The target is the Na+-translocating membrane potential-generating system MpsC domain-containing protein from Clostridium.

Target sequence: MKKYNERIIRIASELMGFSYKLNSNKFDITVESIEDKTVIDFKVYNATITEKKLKEIEDLLSSPRLHEIEEYYWNLSGNDIINTELDLVGMMVDESIVNYDKENHILYIKLIRLF

Starting nanobody, numbered sequentially along the chain: AVQLQASGGGFVQPGGSLRLSCAASGFTVSDYAMGWFRQAPGKEREFVSAISRLELYPYYADSVKGRFTISRDNSKNTVYLQMNSLRAEDTATYYCARKNSKVLSVYSWTPENVVWGQGTQVTVSS

Structure prediction before any mutation:
């Protein structure tokens, strides 16, 4: 309940941090919580993403979800690590869907977190 | 043992339709992203379509978009590919695959992340 919402807020904060590191001037975060999950739709506009960078994004989001140590890990981490945003997001979600629209320079990430 | 059994191929005239099935055993399809690939003689195996694990979000290659529909039936542990408006260039062996990752993207399907099934032949000719 309260901790669940704090995790969602944290995911959104990390996504904002990631978008700033891409030097994007526009991004959208849409959050919808339904019966058994939260779906977060994230778009980064005016983003130039190489295939190598897409691979890195996917690898970071692949981190296994860590239910039992999320709070402990958070208290110990140095938040200045270059990969912290998406690696941490990966540990807090159950599925990620990544699309990059090369023609329009829009990075799209959909995240699914189960209760 | 993990197995993916593709079926439903056959001969069809241009403009026709086929529905491919991929029955899985040894694992639950809803635990993985599932996909379809195809390989024409003398060509490399190419991505056709994929469906995400939790959101059931479908992806399609541009060459099949609007003509093919991927779906999943968890009660039958089966993934389908409905192929409409078939063309000669759709002639290929079609393969079902599962992806061993919680991240779905058309850019990162590799042999290391995929378990392949046996193929089914689709032939489109007049």
């Amino acid at each position: 309940m309260k901790k669940y919402n704090e995790r969602i807020i944290r995911i959104a904060s990390e996504l904002m941090g990631f978008s700033y590191k891409l030097n994007s001037n526009k991004f959208d975060i849409t959050v919808e919580s339904i019966e058994d999950k939260t779906v977060i739709d994230f778009k980064v506009y005016n983003a130039t993403i190489t295939e190598k960078k897409l691979k890195e994004i996917e690898d970071l989001l692949s981190s296994p979800r860590l239910h039992e140590i999320e709070e402990y890990y958070w208290n110990l981490s140095g938040n200045d690590i270059i990969n912290t945003e998406l690696d941490l997001v990966g540990m807090m979600v159950d599925e990620s869907i990544v699309n990059y629209d090369k023609e329009n320079h829009i990075l799209y990430i959909k995240l699914i977190r189960l209760f | 043992a993990v197995q993916l059994q593709a079926s439903g191929g056959g001969f069809v005239q241009p403009g026709g339709s086929l529905r491919l099935s991929c029955a899985a055993s040894g694992f639950t399809v809803s635990d993985y992203a599932m996909g379809w690939f195809r390989q024409a003689p003398g060509k490399e195996r190419e991505f056709v379509s994929a469906i995400s694990r939790l959101e059931l979000y479908p992806y399609y290659a541009d060459s099949v978009k609007g003509r093919f529909t991927i779906s999943r039936d968890n009660s039958k542990n089966t993934v389908y590919l409905q192929m409409n408006s078939l063309r000669a260039e759709d002639t290929a062996t079609y393969y079902c695959a599962r992806k061993n990752s919680k991240v779905l993207s058309v850019y990162s399907w590799t042999p290391e992340n995929v378990v392949w099934g046996q193929g089914t032949q689709v032939t489109v000719s007049s």

All structures and binding outcomes here are computed, not measured in the laboratory.

## Mutant 1: L54G

Binder L54, in CDR2, rests against target strand residues D94, E95, I112 and L114, with a backbone hydrogen bond to E95. Replacing it with glycine is predicted to destabilize the complex severely, so the starting nanobody remains the working design. The mutant cannot be placed reliably, probably because it lacks the side chain that covers this partly hydrophobic patch.

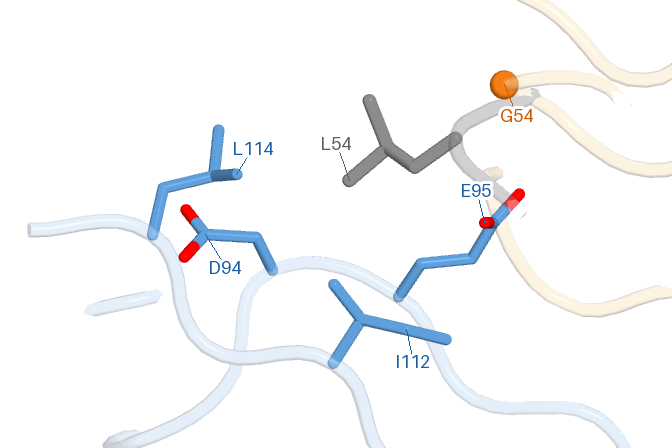
L54G is laid onto the starting pose beside target D94, E95, I112 and L114, with old side chains gray, new ones orange and target residues blue throughout the close-ups. Dashes in these pictures mark polar contacts in a single prediction; the description keeps to bonds found in a majority of the models.

## Mutant 2: L104R

Arginine replaces binder L104, a CDR3 residue whose backbone pairs with those of target S96 and V98. By the model, this mutant is far less likely to bind, and it is dropped. No dependable pose emerges. A charged side chain may be hard to accommodate where the backbones meet.

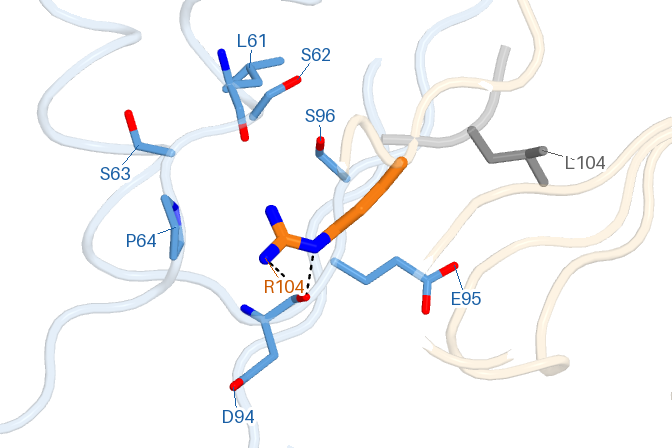
L104R is shown with target L61 to P64 and D94 to S96.

## Mutant 3: R53G

In CDR2, binder R53 hydrogen-bonds to the backbone of target D94, while its own backbone bonds to E95. Glycine here is predicted to impair binding, so arginine stays. The E95 bond survives, but the D94 bond disappears and binder Y59 loses contact with target I97. The arginine side chain may help hold the loop in position.

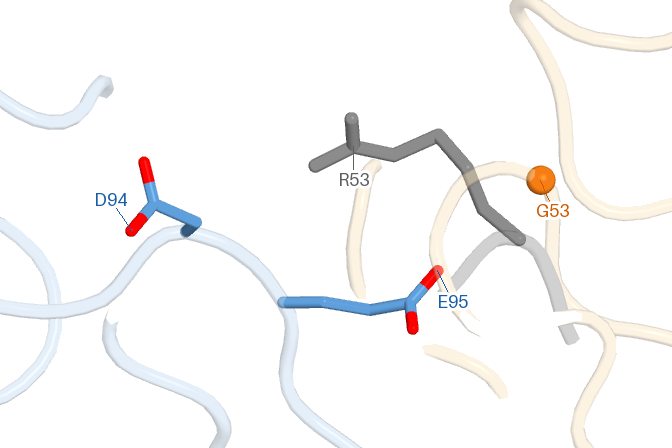
R53G appears beside target D94 and E95.

## Mutant 4: R53H and K102N

Histidine replaces binder R53, the partner of target D94 and E95, and asparagine replaces K102 in CDR3. That lysine lies against target S62, hydrogen-bonds to the backbones of S63, G90 and V93, and pairs its own backbone with S96. Together the replacements are predicted to destabilize the complex greatly, and neither is kept. The pose is uncertain. Asparagine is probably too short to reach the lysine's partners, though either replacement could be responsible.

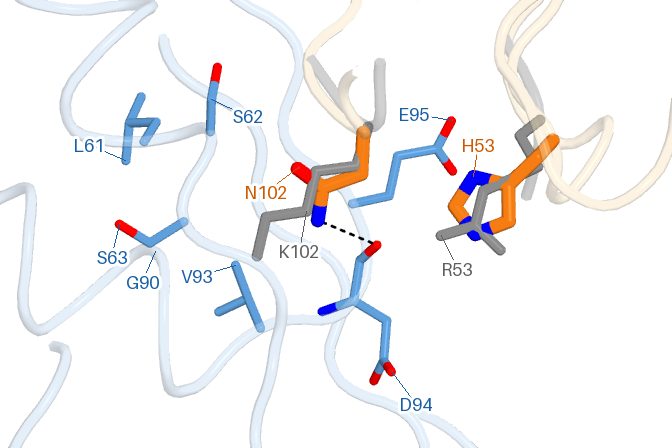
K102N and R53H are drawn with target residues including S62, S63, G90, V93 and D94.

## Mutant 5: L56G and Y107R

Binder L56 in CDR2, which has no lasting target contact, becomes glycine. Y107 in CDR3, which touches target L54 and hydrogen-bonds to the backbone of target Y100, becomes arginine. The pair is predicted to improve binding, and both enter the working design.

R107 forms a salt bridge with E51 on a target helix, while G56 still has no steady partner. Binder L54 gains a backbone hydrogen bond to target K37, and binder E55 and L104 now touch target V39 and E95, respectively. Binder R53 loses its bond to target D94, and Y59 its contact with target I97. Charge pairing and a freer CDR2 backbone are both plausible causes, which this mutant cannot separate.

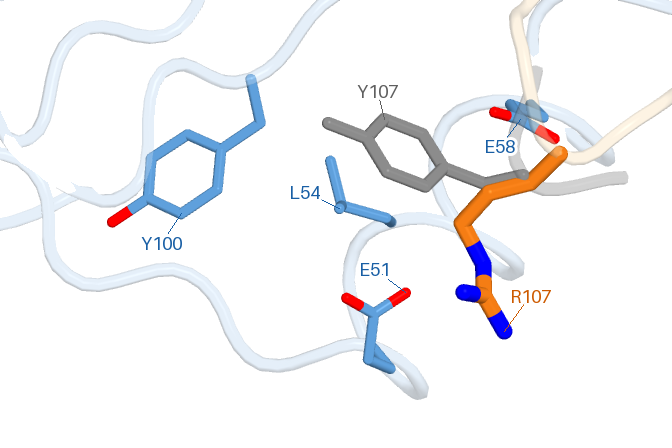
Y107R is shown with target E51, L54, E58 and Y100.

## Mutant 6: L104F

Binder L104 now touches target E95 and I97, besides pairing with the S96 and V98 backbones. Phenylalanine leaves predicted binding about the same, and leucine is retained. F104 preserves the backbone pairing and the I97 contact but not the E95 contact, while other interactions shift around the interface. The position seems to accept a larger hydrophobic group provided the pairing holds.

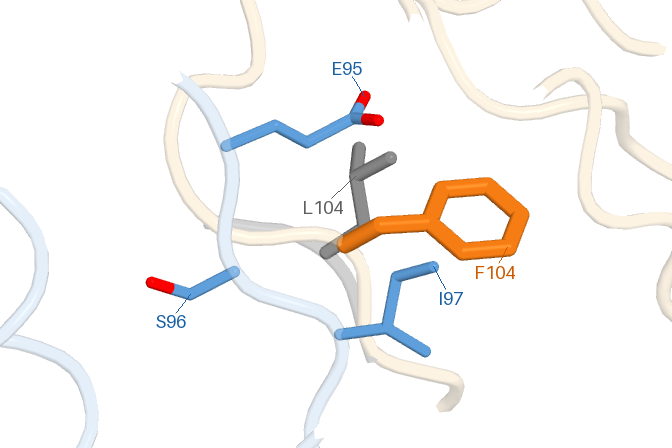
L104F appears next to target E95, S96 and I97.

## Mutant 7: V103A

Binder V103, in CDR3, sits between target helix residues E58, L61 and S62 and strand residue S96. Trimming it to alanine is predicted to impair binding sharply, so valine stays. A103 touches only L61 and S62, which suggests that a methyl group is too small to fill the space between helix and strand.

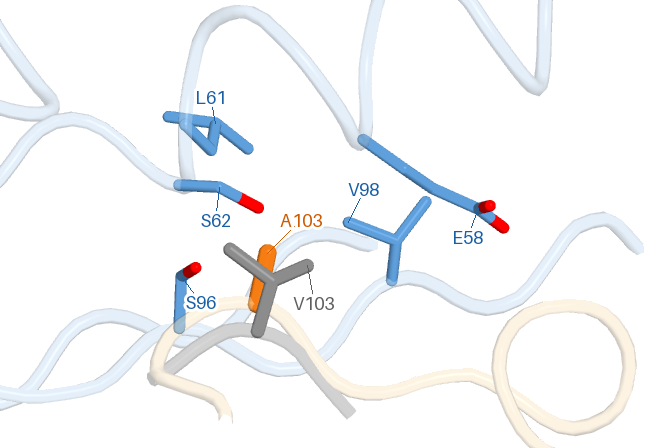
V103A is drawn among target E58, L61, S62, S96 and V98.

## Mutant 8: V103H and L104I

Histidine replaces binder V103, which contacts target E58, L61, S62 and S96, and isoleucine replaces L104, which runs along target E95 to V98. The model rates this mutant much less likely to bind, and it is set aside. H103 reaches only target S62, while I104 merely grazes S96 and loses the backbone pairing. A bulky polar ring at 103 or branching near the backbone at 104 could displace the loop.

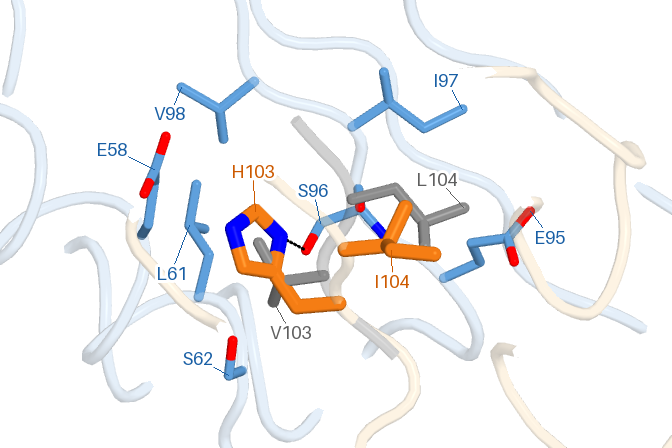
V103H and L104I are shown with target E58, L61, S62 and E95 to V98.

## Mutant 9: L54N and K102N

Binder L54 and K102 both become asparagine. The leucine covers target D94, E95, I112 and L114, and the lysine bonds to the target backbone at S63, G90, V93 and S96. This combination is predicted to destabilize the complex strongly and is not adopted. It yields no trustworthy pose. Lost hydrophobic cover, lost lysine reach or both could account for the result.

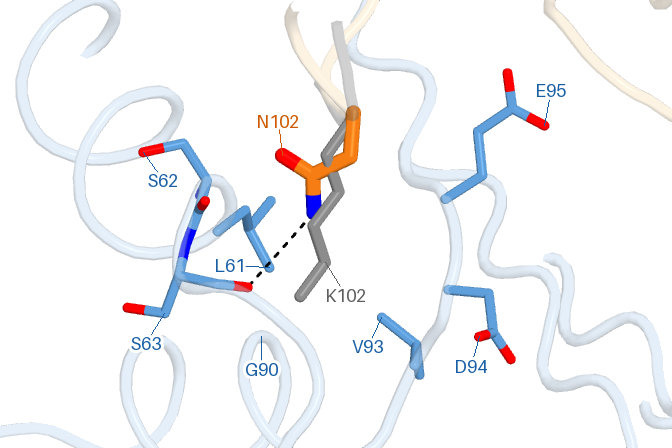
K102N appears with target residues including S62, S63, G90 and V93.

## Mutant 10: S52G and V103I

Glycine replaces binder S52, a CDR2 residue that hydrogen-bonds to target E95 and touches I97. Isoleucine replaces V103, between the target helix and S96. The two are predicted to impair binding, leaving the working design unchanged. G52 only brushes target E95, and I103 keeps E58, S62 and S96 but loses L61. The cost may come from the missing serine hydroxyl or from a poorer fit at 103.

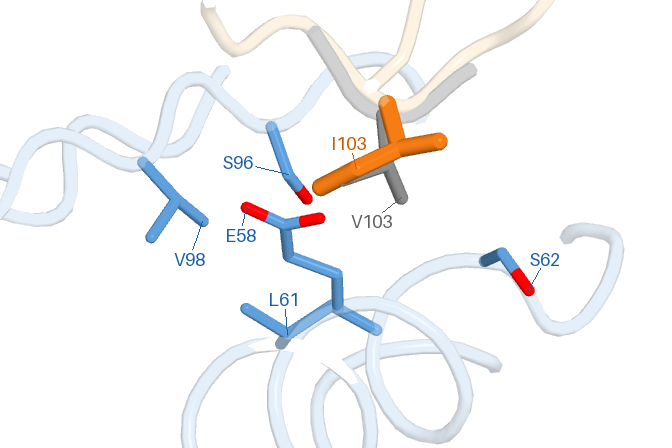
V103I is shown among target E58, L61, S62, S96 and V98.

## Mutant 11: K99N

Binder K99, in CDR3, makes no persistent contact with the target. With asparagine there, the nanobody is more likely to bind, by the model, and K99N joins the working design. The asparagine has no steady partner either, so the contacts do not explain the gain. An effect on loop shape or charge is possible.

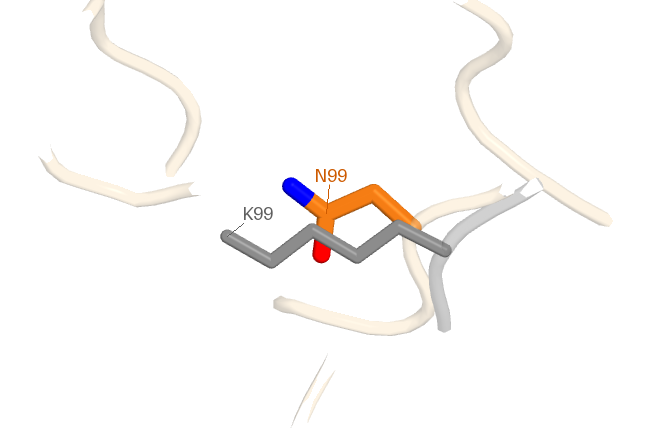
K99N is shown with no target residue near enough to draw.

## Mutant 12: V103R

Arginine takes the place of binder V103, still nestled against target E58, L61, S62 and S96. It is predicted to impair binding severely and is discarded. The model finds no convincing placement, probably because a long, charged side chain cannot fit a space suited to valine.

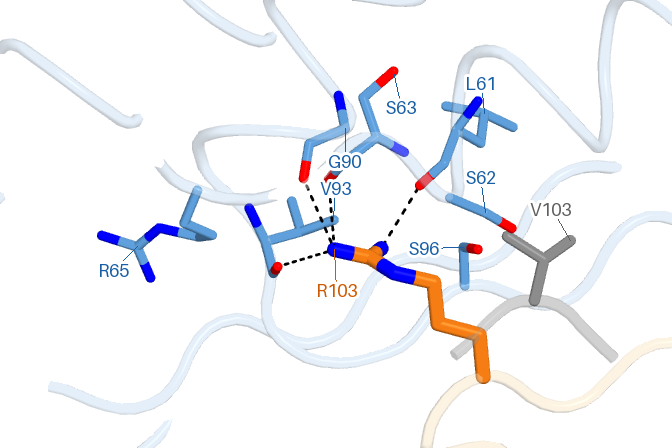
V103R is drawn with target residues including L61, S62, R65 and S96.

## Mutant 13: K102V

Binder K102 touches target S62, V93 and D94, and its side chain bonds to the backbones of S63, G90 and V93. Valine is predicted to destabilize the complex greatly, so lysine stays. V102 keeps the S62 contact and the backbone pairing with S96, but loses the side-chain hydrogen bonds. This points to the lysine's ammonium group, which suits backbone carbonyl oxygens, as a major anchor.

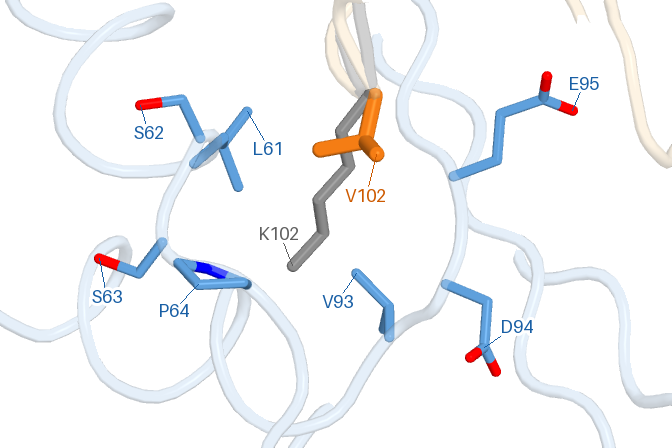
K102V appears beside target L61 to P64 and V93 to E95.

## Mutant 14: Y57E

Binder Y57, in CDR2, leans on target strand residues I97 and K110. Glutamate here is predicted to stabilize the complex and is carried forward. E57 gives up the I97 contact and forms a salt bridge with K110. Binder R53 regains its bond to target D94, though K102 and V103 lose some packing. An acid probably complements the target lysine better than an aromatic ring does.

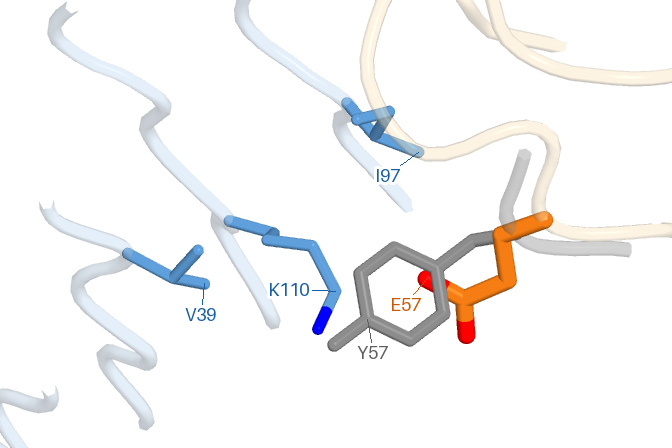
Y57E is shown with target V39, I97 and K110.

## Mutant 15: R53G

Glycine again replaces binder R53, which bonds to target D94 and E95 in the current working design. By the model, the mutant is less likely to bind, and arginine is retained. As in mutant 3, the E95 bond persists and the D94 bond goes. New contacts from binder E55 to target E95 and K110 apparently do not compensate.

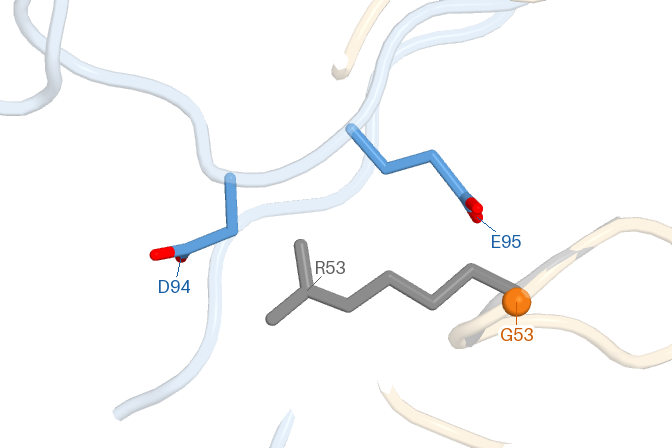
R53G is drawn with target D94 and E95.

## Mutant 16: G56L

Binder G56, which has no regular target partner, reverts to leucine. The reversal is predicted to impair binding, so glycine stays. L56 makes no steady contact itself, but the salt bridges from binder E55 and E57 to target K37 and K110 are lost, as is the contact of L104 with target I97. Glycine may permit a turn that aims both acids at their partners, and so may have contributed in mutant 5.

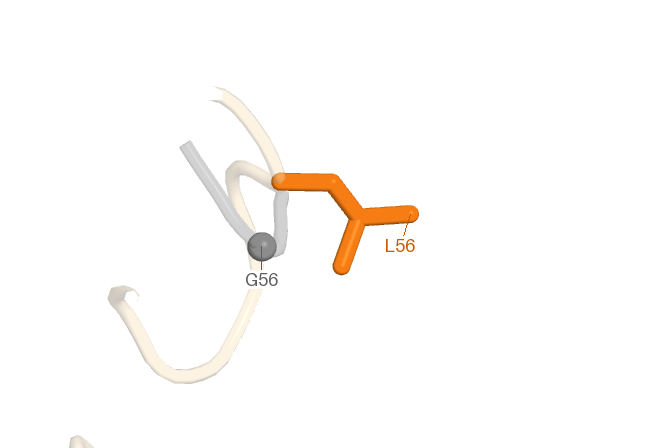
G56L is shown without target residues, as none is close enough.

## Mutant 17: E55I

Binder E55, in CDR2, forms a salt bridge with target K37 and touches I112. Isoleucine is predicted to leave binding essentially unchanged, and the working design keeps glutamate. I55 lies against target K37, K110 and I112, so nonpolar packing, perhaps along the lysines' carbon chains, seems to offset the lost charge pair.

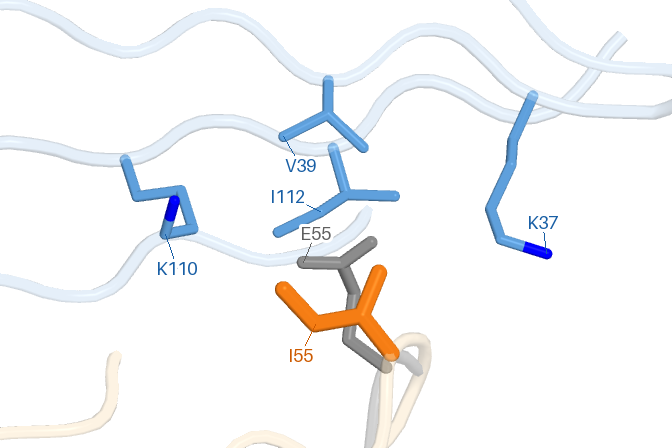
E55I appears among target K37, V39, K110 and I112.

## The resulting design

The best design overall is mutant 14, which carries L56G, Y57E, K99N and Y107R. By the model, it is far more likely to bind than the starting nanobody, and its interface is predicted with confidence.

Final sequence: AVQLQASGGGFVQPGGSLRLSCAASGFTVSDYAMGWFRQAPGKEREFVSAISRLEGEPYYADSVKGRFTISRDNSKNTVYLQMNSLRAEDTATYYCARNNSKVLSVRSWTPENVVWGQGTQVTVSS

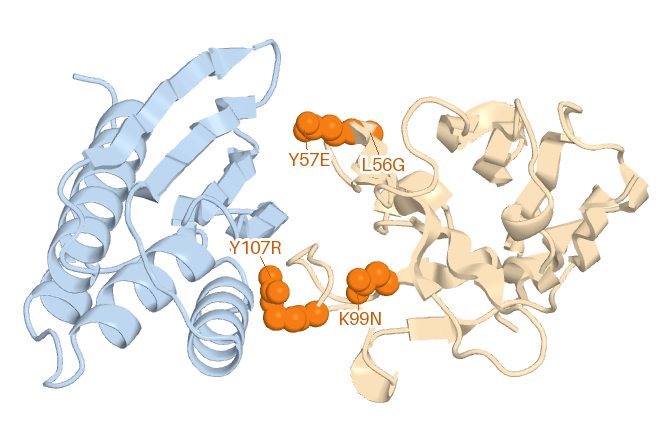
The whole final complex shows the target in pale blue and the binder in pale orange, with side chains that differ from the start as orange spheres.

The predictions favor a CDR3 whose backbone pairs with the target strand at S96 and V98. Binder position 102 needs the reach and charge of lysine to meet the target backbone at S63, G90 and V93. Position 103 favors compact, hydrophobic valine, with both alanine and arginine faring far worse. Position 104 accepts leucine or phenylalanine, but arginine should be avoided.

In CDR2, the predictions favor leucine at 54 against target I112 and L114, and arginine at 53 for the target D94 backbone. Glycine is costly at both, yet preferred over leucine at 56. Glutamate at 57 suits target K110, while 55 can meet target K37 with either glutamate or isoleucine.

Elsewhere in the binder, asparagine is favored over lysine at 99 for reasons the contacts do not show. Arginine at 107 pairs with target E51 and E58 in the final model, although it is never tested alone. Overall, the predictions favor matching the target's charges around the anchors at binder 54 and 102 to 104, without shrinking those anchors or adding charge to the hydrophobic ones.